# Reading a nanobody interface, one variant at a time

Our target is a ferrous iron transporter FeoA-like domain-containing protein from Bacillota.

Here is its sequence: MFGRRSRWRRGWGGGRRAARAGGARTVADLAPAEKAAVLGLAPAAPRDLNKLMALGVLPGAPLTLLQRSPSLVVQVGETVLALDEKIARTILVGPSLEG

And here is the starting nanobody, numbered straight along the chain: QVQLQESGGGLVQAGGSLRLSCAASGSNLNILMYGWYRQAPGKEREFVAGIINDTITDYADSVKGRFTISRDNAKNTVYLQMNSLKPEDTAVYYCAVRQGLRGRIALRDEEDYDYWGQGTQVTVSS

Predicted starting complex, target first:
Amino acid sequence: MFGRRSRWRRGWGGGRRAARAGGARTVADLAPAEKAAVLGLAPAAPRDLNKLMALGVLPGAPLTLLQRSPSLVVQVGETVLALDEKIARTILVGPSLEG
Amino acid sequence: QVQLQESGGGLVQAGGSLRLSCAASGSNLNILMYGWYRQAPGKEREFVAGIINDTITDYADSVKGRFTISRDNAKNTVYLQMNSLKPEDTAVYYCAVRQGLRGRIALRDEEDYDYWGQGTQVTVSS
């Protein structure tokens, strides 16, 4: 019976939904010079996904944001590529790989 | 529609230098990136150097340290400074441009360039 008066609203305080709803970062969230591992690709047009994978944008690949403005430019392995914001938000990344 | 005109090619002794220019003209010249490619007789066209935005550059391993790409946005012109030239640098040199940013654009991918120049011959004698 304890704590029910402050908790009888469902859906609050459980943290698990927060991680699912907004915990993942994308390339669009990186700071300049930040390096992170690619975690995966969110759903997108098949041509875009196939091109990204062919360029080495794959789970585990290290990715560095070289510039944010005027265009997002990243490096993955030896590949330098510019991304529009829609594509940048499809590339999921992990925590910063600084050291 | 964009037209590209390369200039600055010619005959030079090994160890010499040349500076190539490529001027873009036409409408809607918001250029995302420039590339330089070359094709020697009997070989496939290969990437030489590229520049995205103002400062992000990449070079083929065979030219690193000898070639420098730069751009002048006021003139819509890209340059390739070629130093310490070798006979192996003999080729027709092409400039290429990509306008605008749609999707994912790779600096070394020929298919990501919209327009190509006619080429300028560079010949390096021993």

Every structure and outcome we discuss is computed, and none is measured.

## 1. Thr55 to Leu

We begin in the binder's CDR2 loop, where Thr55 hydrogen-bonds to the target's Gln67. Compared with the starting design, our incumbent, Thr55 to Leu produces much looser predicted binding. The model can no longer place the binder reliably. Leucine has no hydroxyl, so the missing hydrogen bond is a plausible cause.

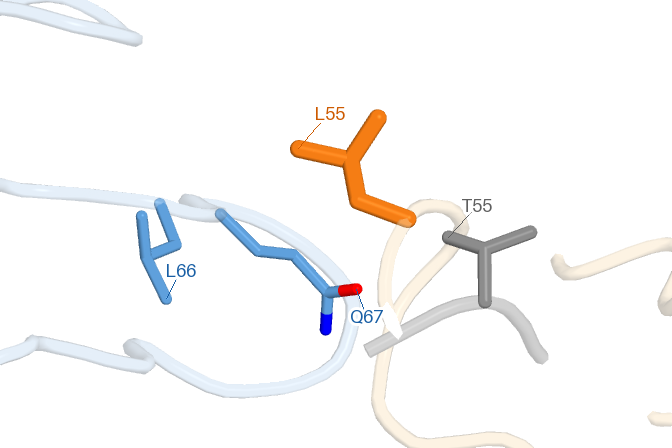
Thr55 to Leu, with the old side chain gray, the new one orange, and target residues Leu66 and Gln67 blue. Throughout, dashed lines are the polar contacts of just the one model drawn; the text goes by what most predictions agree on, which may be fewer bonds.

## 2. Asp58 to Ile, Arg102 to Leu, Asp112 to Asn

Now take three mutations together. The binder's Asp58 and Arg102 only graze the target, while Asp112 forms a salt bridge with target Lys51. For this trio, the model expects binding to fall sharply. No dependable pose emerges. We might suspect the lost charge at 112, but that mutation is not tested alone.

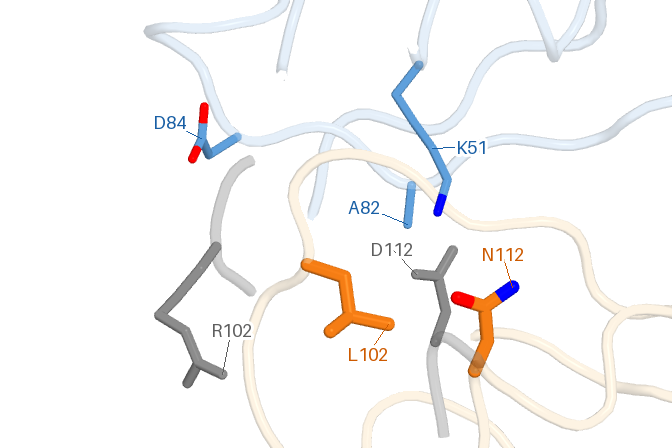
Arg102 to Leu and Asp112 to Asn, with target Lys51, Ala82 and Asp84.

## 3. Gly103 to Pro

In the binder's CDR3, Gly103 hydrogen-bonds through its backbone to target Asp84. Which way does proline send predicted binding? Steeply downward. The binder's placement becomes uncertain, perhaps because this loop needs a backbone shape that glycine adopts easily and proline's ring forbids.

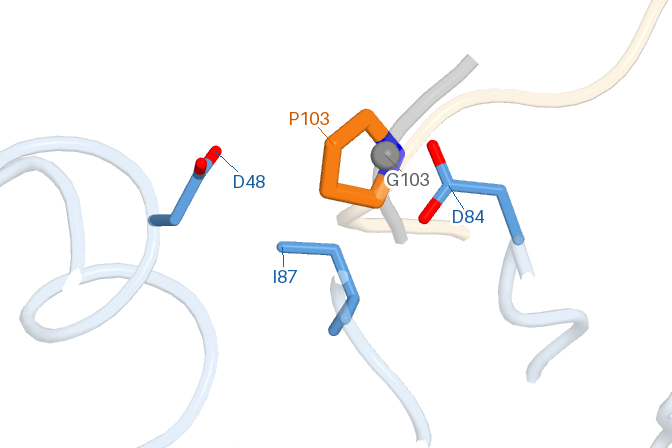
Gly103 to Pro, laid onto the earlier pose beside target Asp48, Asp84 and Ile87.

## 4. Leu101 to Phe, Gly103 to Asn, Asp112 to Asn

The binder's Leu101 lies against target Ala82, Leu83 and Asp84, while Gly103 and Asp112 hold the target's Asp84 and Lys51. Scoring these mutations suggests much poorer binding. We get no trustworthy structure, and with packing, backbone freedom and charge all altered, we cannot single out a cause.

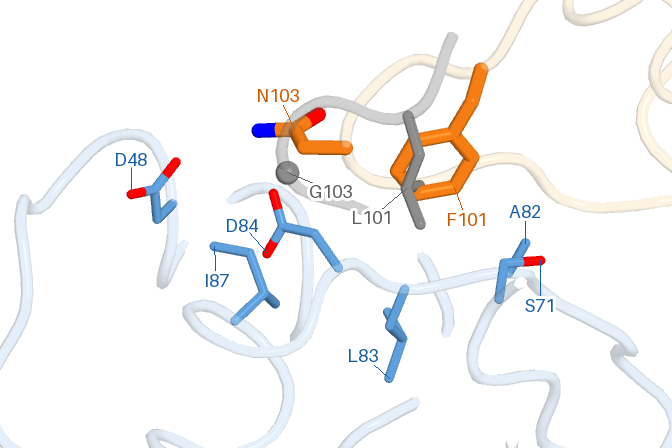
Leu101 to Phe and Gly103 to Asn, with target Ala82, Leu83 and Asp84.

## 5. Ile56 to Val, Ala106 to Ser, Asp112 to Gly

The binder's Ile56 rests on target Leu66 and Gln67, Ala106 on target Leu55, and Asp112 pairs with target Lys51. Against the incumbent, this variant gives far looser predicted binding. Its pose is unresolved. Trimming one nonpolar contact, making another polar and removing a charge could each contribute.

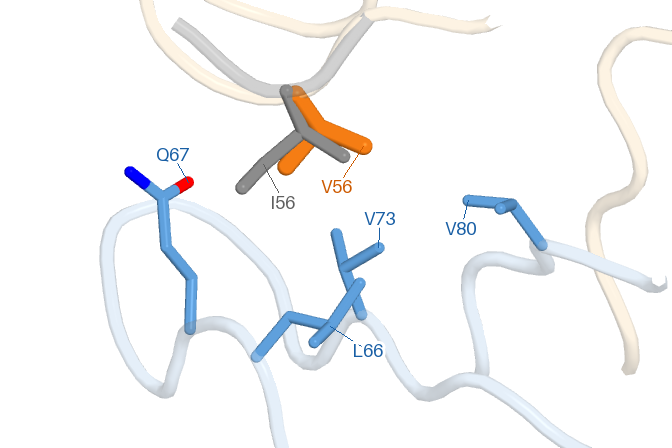
Ile56 to Val, overlaid on the earlier pose near target Leu66, Gln67 and Val73.

## 6. Gly103 to Tyr, Ala106 to Ser, Leu107 to Phe

Beyond Gly103 at target Asp84 and Ala106 at target Leu55, the binder's Leu107 holds target Val80 by both packing and a backbone hydrogen bond. With all three replaced, the model expects binding to drop a long way. It finds no convincing arrangement; possibly two aromatic rings are too much for this stretch.

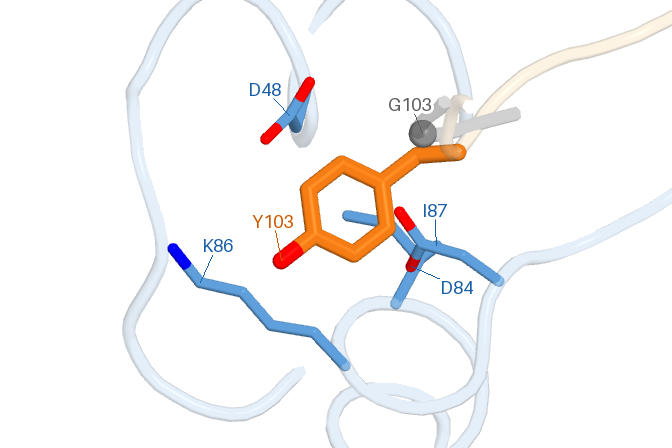
Gly103 to Tyr, placed on the earlier pose with target Asp48, Asp84, Lys86 and Ile87.

## 7. Asn53 to Leu

Back in CDR2, the binder's Asn53 hydrogen-bonds to target Gln67 and Ser71 and touches target Pro70. Put leucine there, and the predicted direction for binding is strongly downward. The binder has no settled position, probably because a hydrocarbon side chain offers these polar partners nothing to bond with.

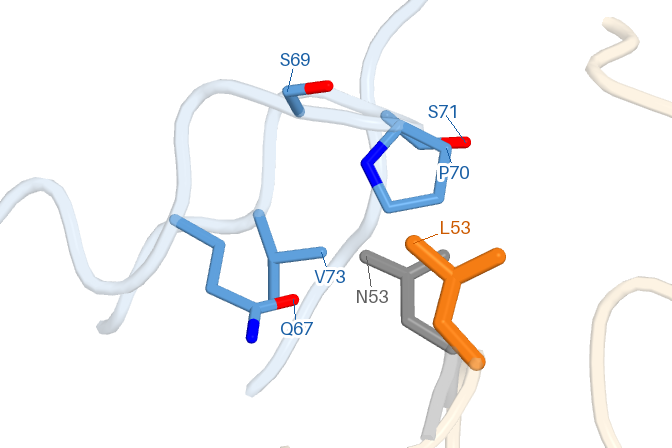
Asn53 to Leu, superimposed on the earlier pose by target Gln67, Pro70 and Ser71.

## 8. Thr55 to Ser, Ile105 to Gln, Ala106 to Ile

The binder's Thr55 bonds to target Gln67, Ile105 pairs backbones with target Ala82, and Ala106 meets target Leu55. Scoring this combination suggests far poorer binding.

Both hydrogen bonds survive, and Ile106 reaches target Lys51, Leu55 and Leu81. But the pose shifts, and binder Arg104 stops packing against target Asp48 and Leu52. Extra bulk at 106 may be displacing the loop, though the other mutations could share the blame.

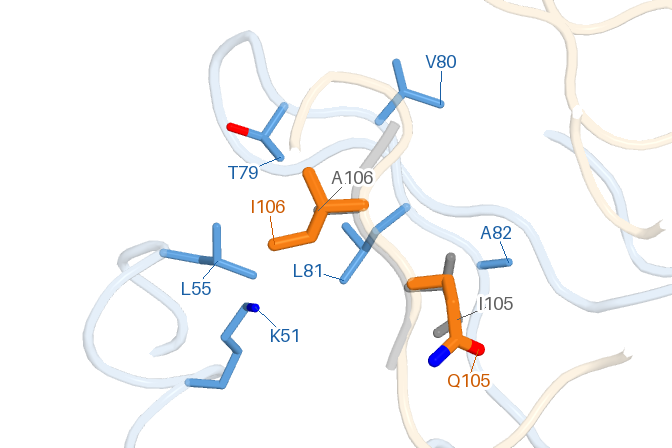
Ala106 to Ile and Ile105 to Gln, with target Lys51, Leu55, Leu81 and Ala82.

## 9. Leu107 to Ile

Recall that the binder's Leu107 holds target Val80 with both side chain and backbone. Isoleucine here produces roughly equivalent predicted binding, so we keep the incumbent. Both contacts persist, although binder Arg104 loses its packing against target Asp48. Apparently either aliphatic shape suits the valine.

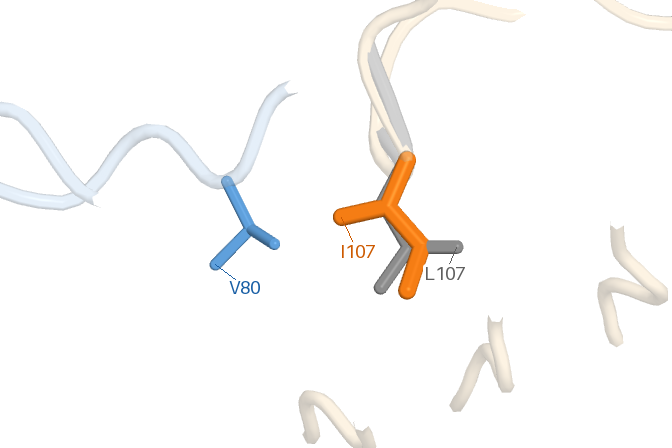
Leu107 to Ile beside target Val80.

## 10. Asp58 to Thr, Leu101 to Ile, Gly103 to Leu

The binder's Asp58 brushes target Glu78 and Val80, Leu101 covers target Ala82 through Asp84, and Gly103 bonds to that same aspartate. For these mutations, binding is expected to fall heavily. There is no reliable pose to inspect. Losing the glycine is a reasonable suspect, but it has company.

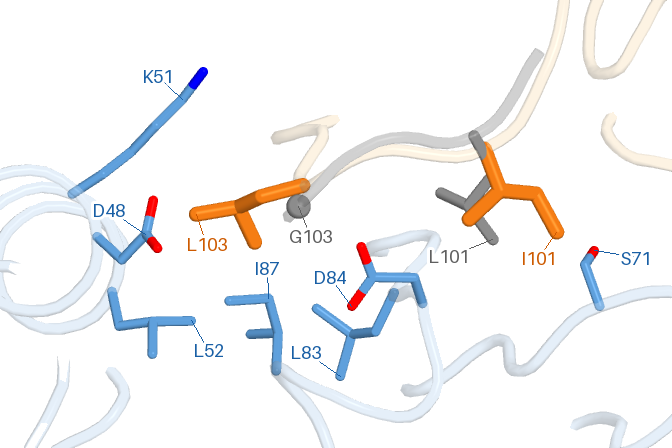
Gly103 to Leu and Leu101 to Ile, with target Asp48, Leu83, Asp84 and Ile87.

## 11. Ile56 to Leu

Here we simply move a methyl group in binder Ile56, which sits against target Leu66 and Gln67. The forecast for binding: sharply downward. Leu56 trades target Leu66 for Val73. Elsewhere, binder Glu111 gains a salt bridge to target Lys51, and binder Arg104 loses packing with target Asp48. Position 56 seems to need isoleucine's particular shape.

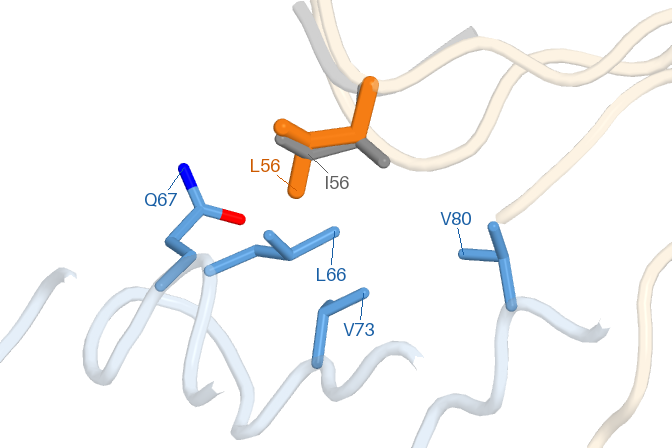
Ile56 to Leu among target Leu66, Gln67, Val73 and Val80.

## 12. Arg104 to Leu

The binder's Arg104 lies against target Asp48, Lys51 and Leu52, forming a salt bridge with the aspartate while sitting near the lysine's like charge. Scoring Arg104 to Leu suggests much better binding, and this becomes our incumbent.

Leu104 keeps the packing with target Lys51 and Leu52 and hydrogen-bonds to that lysine through its backbone. Notice that two salt bridges go: the arginine's, and one from binder Asp109 to target Lys51. Relieving repulsion and matching a partly nonpolar surface probably outweigh both.

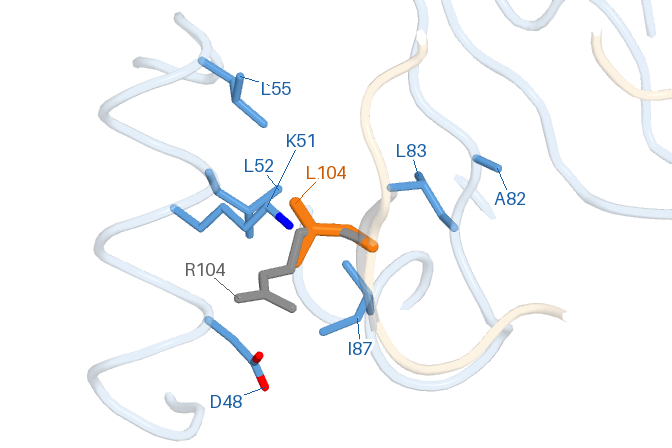
Arg104 to Leu, with target Asp48, Lys51 and Leu52.

## 13. Leu107 to Lys

Carrying Leu104 forward, we return to binder Leu107, the partner of target Val80. Lysine, compared with the incumbent, produces far looser modelled binding. It still touches the valine, but the backbone bond disappears. Binder Asn53, Thr55 and Ala106 also lose contacts, despite gains at Ile56 and Asp109. A charge on this nonpolar spot may unsettle the backbone pairing.

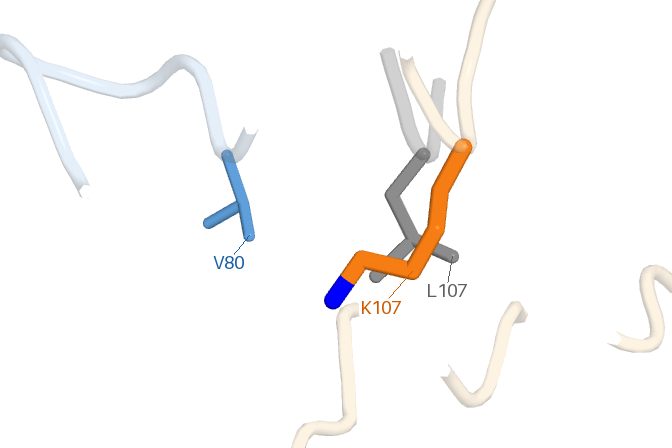
Leu107 to Lys next to target Val80.

## 14. Ile105 to Leu

The binder's Ile105 meets target Ala82 backbone to backbone. For leucine, the model expects binding to hold about level, and the incumbent stays. The hydrogen bond remains, which suggests that the main chain does most of the work here.

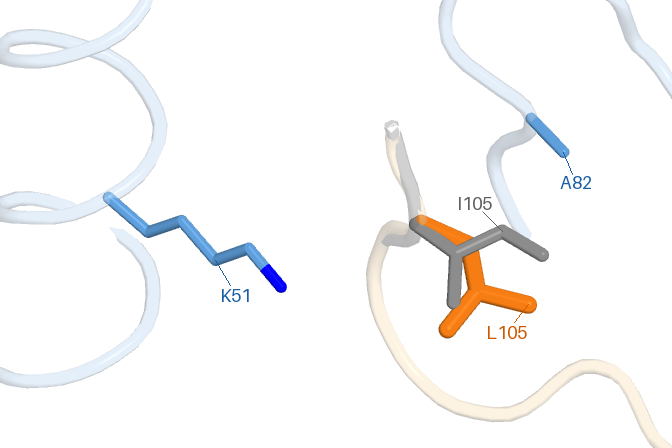
Ile105 to Leu, with target Lys51 and Ala82.

## 15. Asp54 to Pro

The binder's Asp54 makes no lasting contact with the target. Where does proline take predicted binding? Upward, so Pro54 joins Leu104 in the incumbent.

The new ring nestles against target Pro70. Next door, binder Asn53 now bonds to target Gln67 through its backbone instead of its side chain, and lets go of target Pro70 and the Ser71 backbone. Proline may help both by packing and by stiffening the turn.

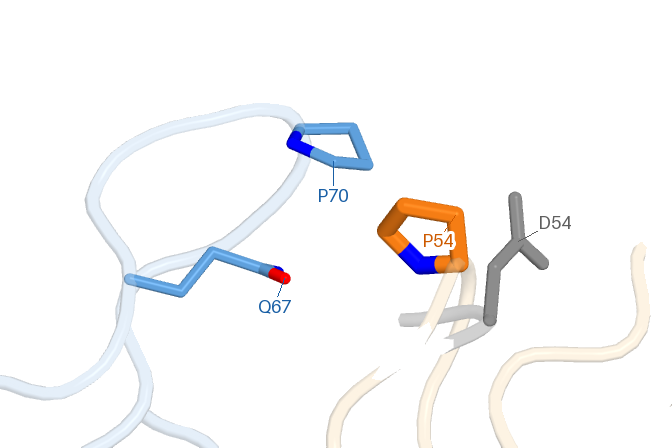
Asp54 to Pro near target Gln67 and Pro70.

## 16. Pro54 to Ile, Ala106 to Gly, Asp112 to Ile

These three binder residues contact target Pro70, Leu55 and Lys51, respectively. Scoring their replacements points to much poorer binding. Neither isoleucine finds a steady partner, Gly106 only skims target Val80 and Leu81, and binder Leu104 loses its backbone bond. The losses plausibly add up, though we cannot apportion them.

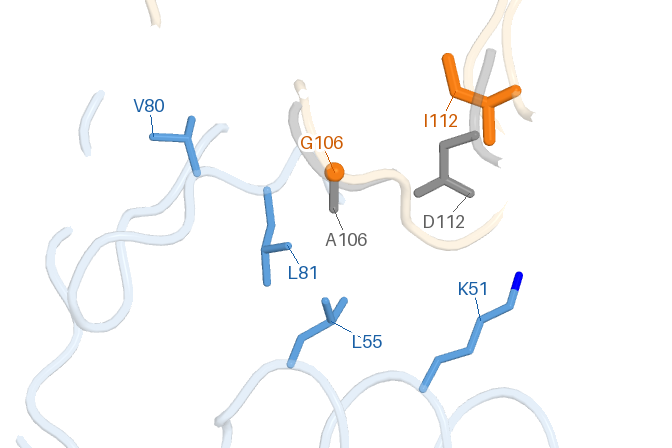
Ala106 to Gly and Asp112 to Ile, with target Lys51, Leu55, Val80 and Leu81.

## 17. Gly103 to Tyr

Now tyrosine alone replaces binder Gly103, the backbone partner of target Asp84. Relative to the incumbent, it gives much looser predicted binding.

Yet the hydrogen bonds remain, Tyr103 reaches target Ile87, and binder Leu104 gains target Leu83. Only the packing of binder Leu32 against target Ala82 is lost. The contacts don't explain so large a drop; backbone strain is one possibility.

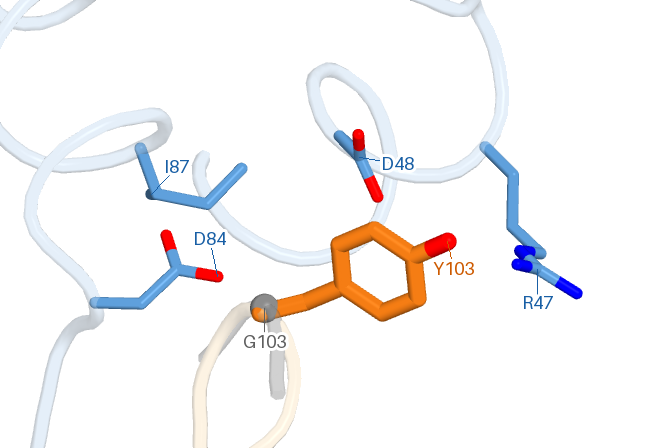
Gly103 to Tyr, with target Arg47, Asp48, Asp84 and Ile87.

## 18. Leu32 to Met, Ile56 to Gly, Gly103 to Ser

In the incumbent, Leu32 of CDR1 touches target Ala82, Ile56 covers target Leu66, Gln67 and Val73, and Gly103 bonds to target Asp84. For this set, the model expects binding to fall steeply.

Met32 moves to target Ser71, Gly56 makes only glancing contact, and Ser103 engages target Asp48 and Ile87 while keeping its backbone pairing. Binder Ile52 packs more widely, but Leu104 loses its backbone bond. Removing the isoleucine at 56 or the glycine at 103 could each be costly.

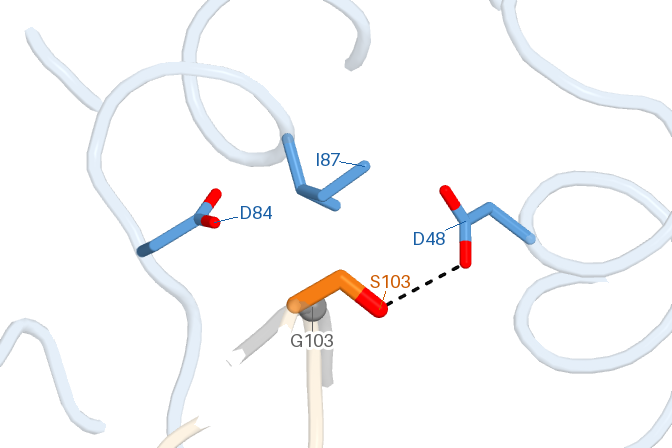
Gly103 to Ser beside target Asp48, Asp84 and Ile87.

## 19. Arg102 to Ser, Leu104 to Ile, Asp109 to Arg

The binder's Arg102 and Asp109 lightly touch target Asp84 and Lys51, respectively, while Leu104 sits against target Lys51 and Leu52. The predicted direction for binding is upward, and we keep all three mutations.

Ile104 retains the leucine's contacts and adds target Asp48, Leu83 and Ile87. Ser102 stays peripheral, and Arg109 leans on target Lys51 despite their like charges. A fuller fit at 104 is an appealing explanation, but no variant isolates it.

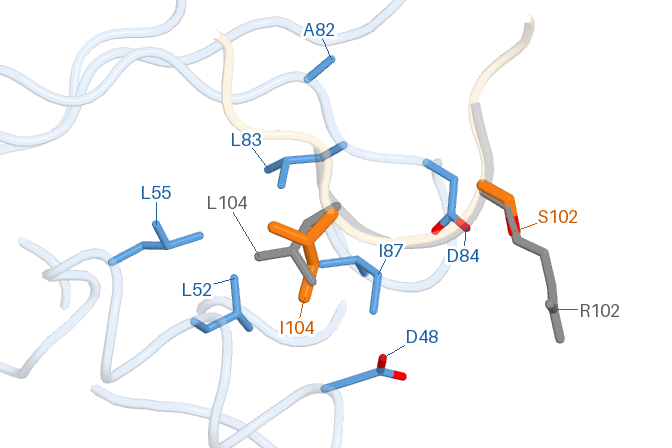
Leu104 to Ile and Arg102 to Ser, with target Asp48, Leu52, Leu83, Asp84 and Ile87.

## What this target wants from a binder

Our best design carries Asp54 to Pro, Arg102 to Ser, Arg104 to Ile and Asp109 to Arg. Its interface is confidently modelled, and it is predicted to bind far better than the start.

Here is its sequence: QVQLQESGGGLVQAGGSLRLSCAASGSNLNILMYGWYRQAPGKEREFVAGIINPTITDYADSVKGRFTISRDNAKNTVYLQMNSLKPEDTAVYYCAVRQGLSGIIALRREEDYDYWGQGTQVTVSS

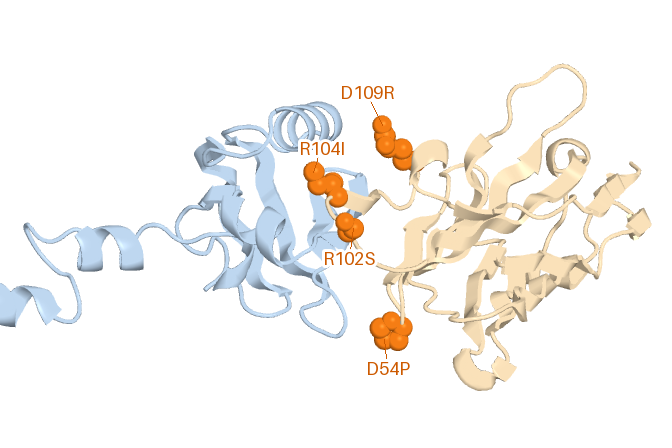
The whole final complex, target pale blue and binder pale orange, with side chains that differ from the start as orange spheres.

So what do the predictions favor? First, a CDR3 whose backbone at 103, 105 and 107 pairs with target Asp84, Ala82 and Val80. They favor glycine at 103 and accept leucine or isoleucine at 105 and 107. The largest gain comes from an aliphatic side chain at binder position 104, against target Lys51 and Leu52, even at the cost of salt bridges.

Second, they favor a CDR2 with proline at 54 against target Pro70, isoleucine at 56 against target Leu66 and Gln67, and polar Asn53 and Thr55 over leucine. The binder's nonpolar Leu101, small Ala106 and acidic Asp112 also look worth keeping, although they change only alongside other mutations.

Finally, the predictions warn against a side chain at 103, lysine at 107, and assuming that a conservative swap is safe: exchanging isoleucine for leucine makes little difference at 105 and is heavily penalized at 56.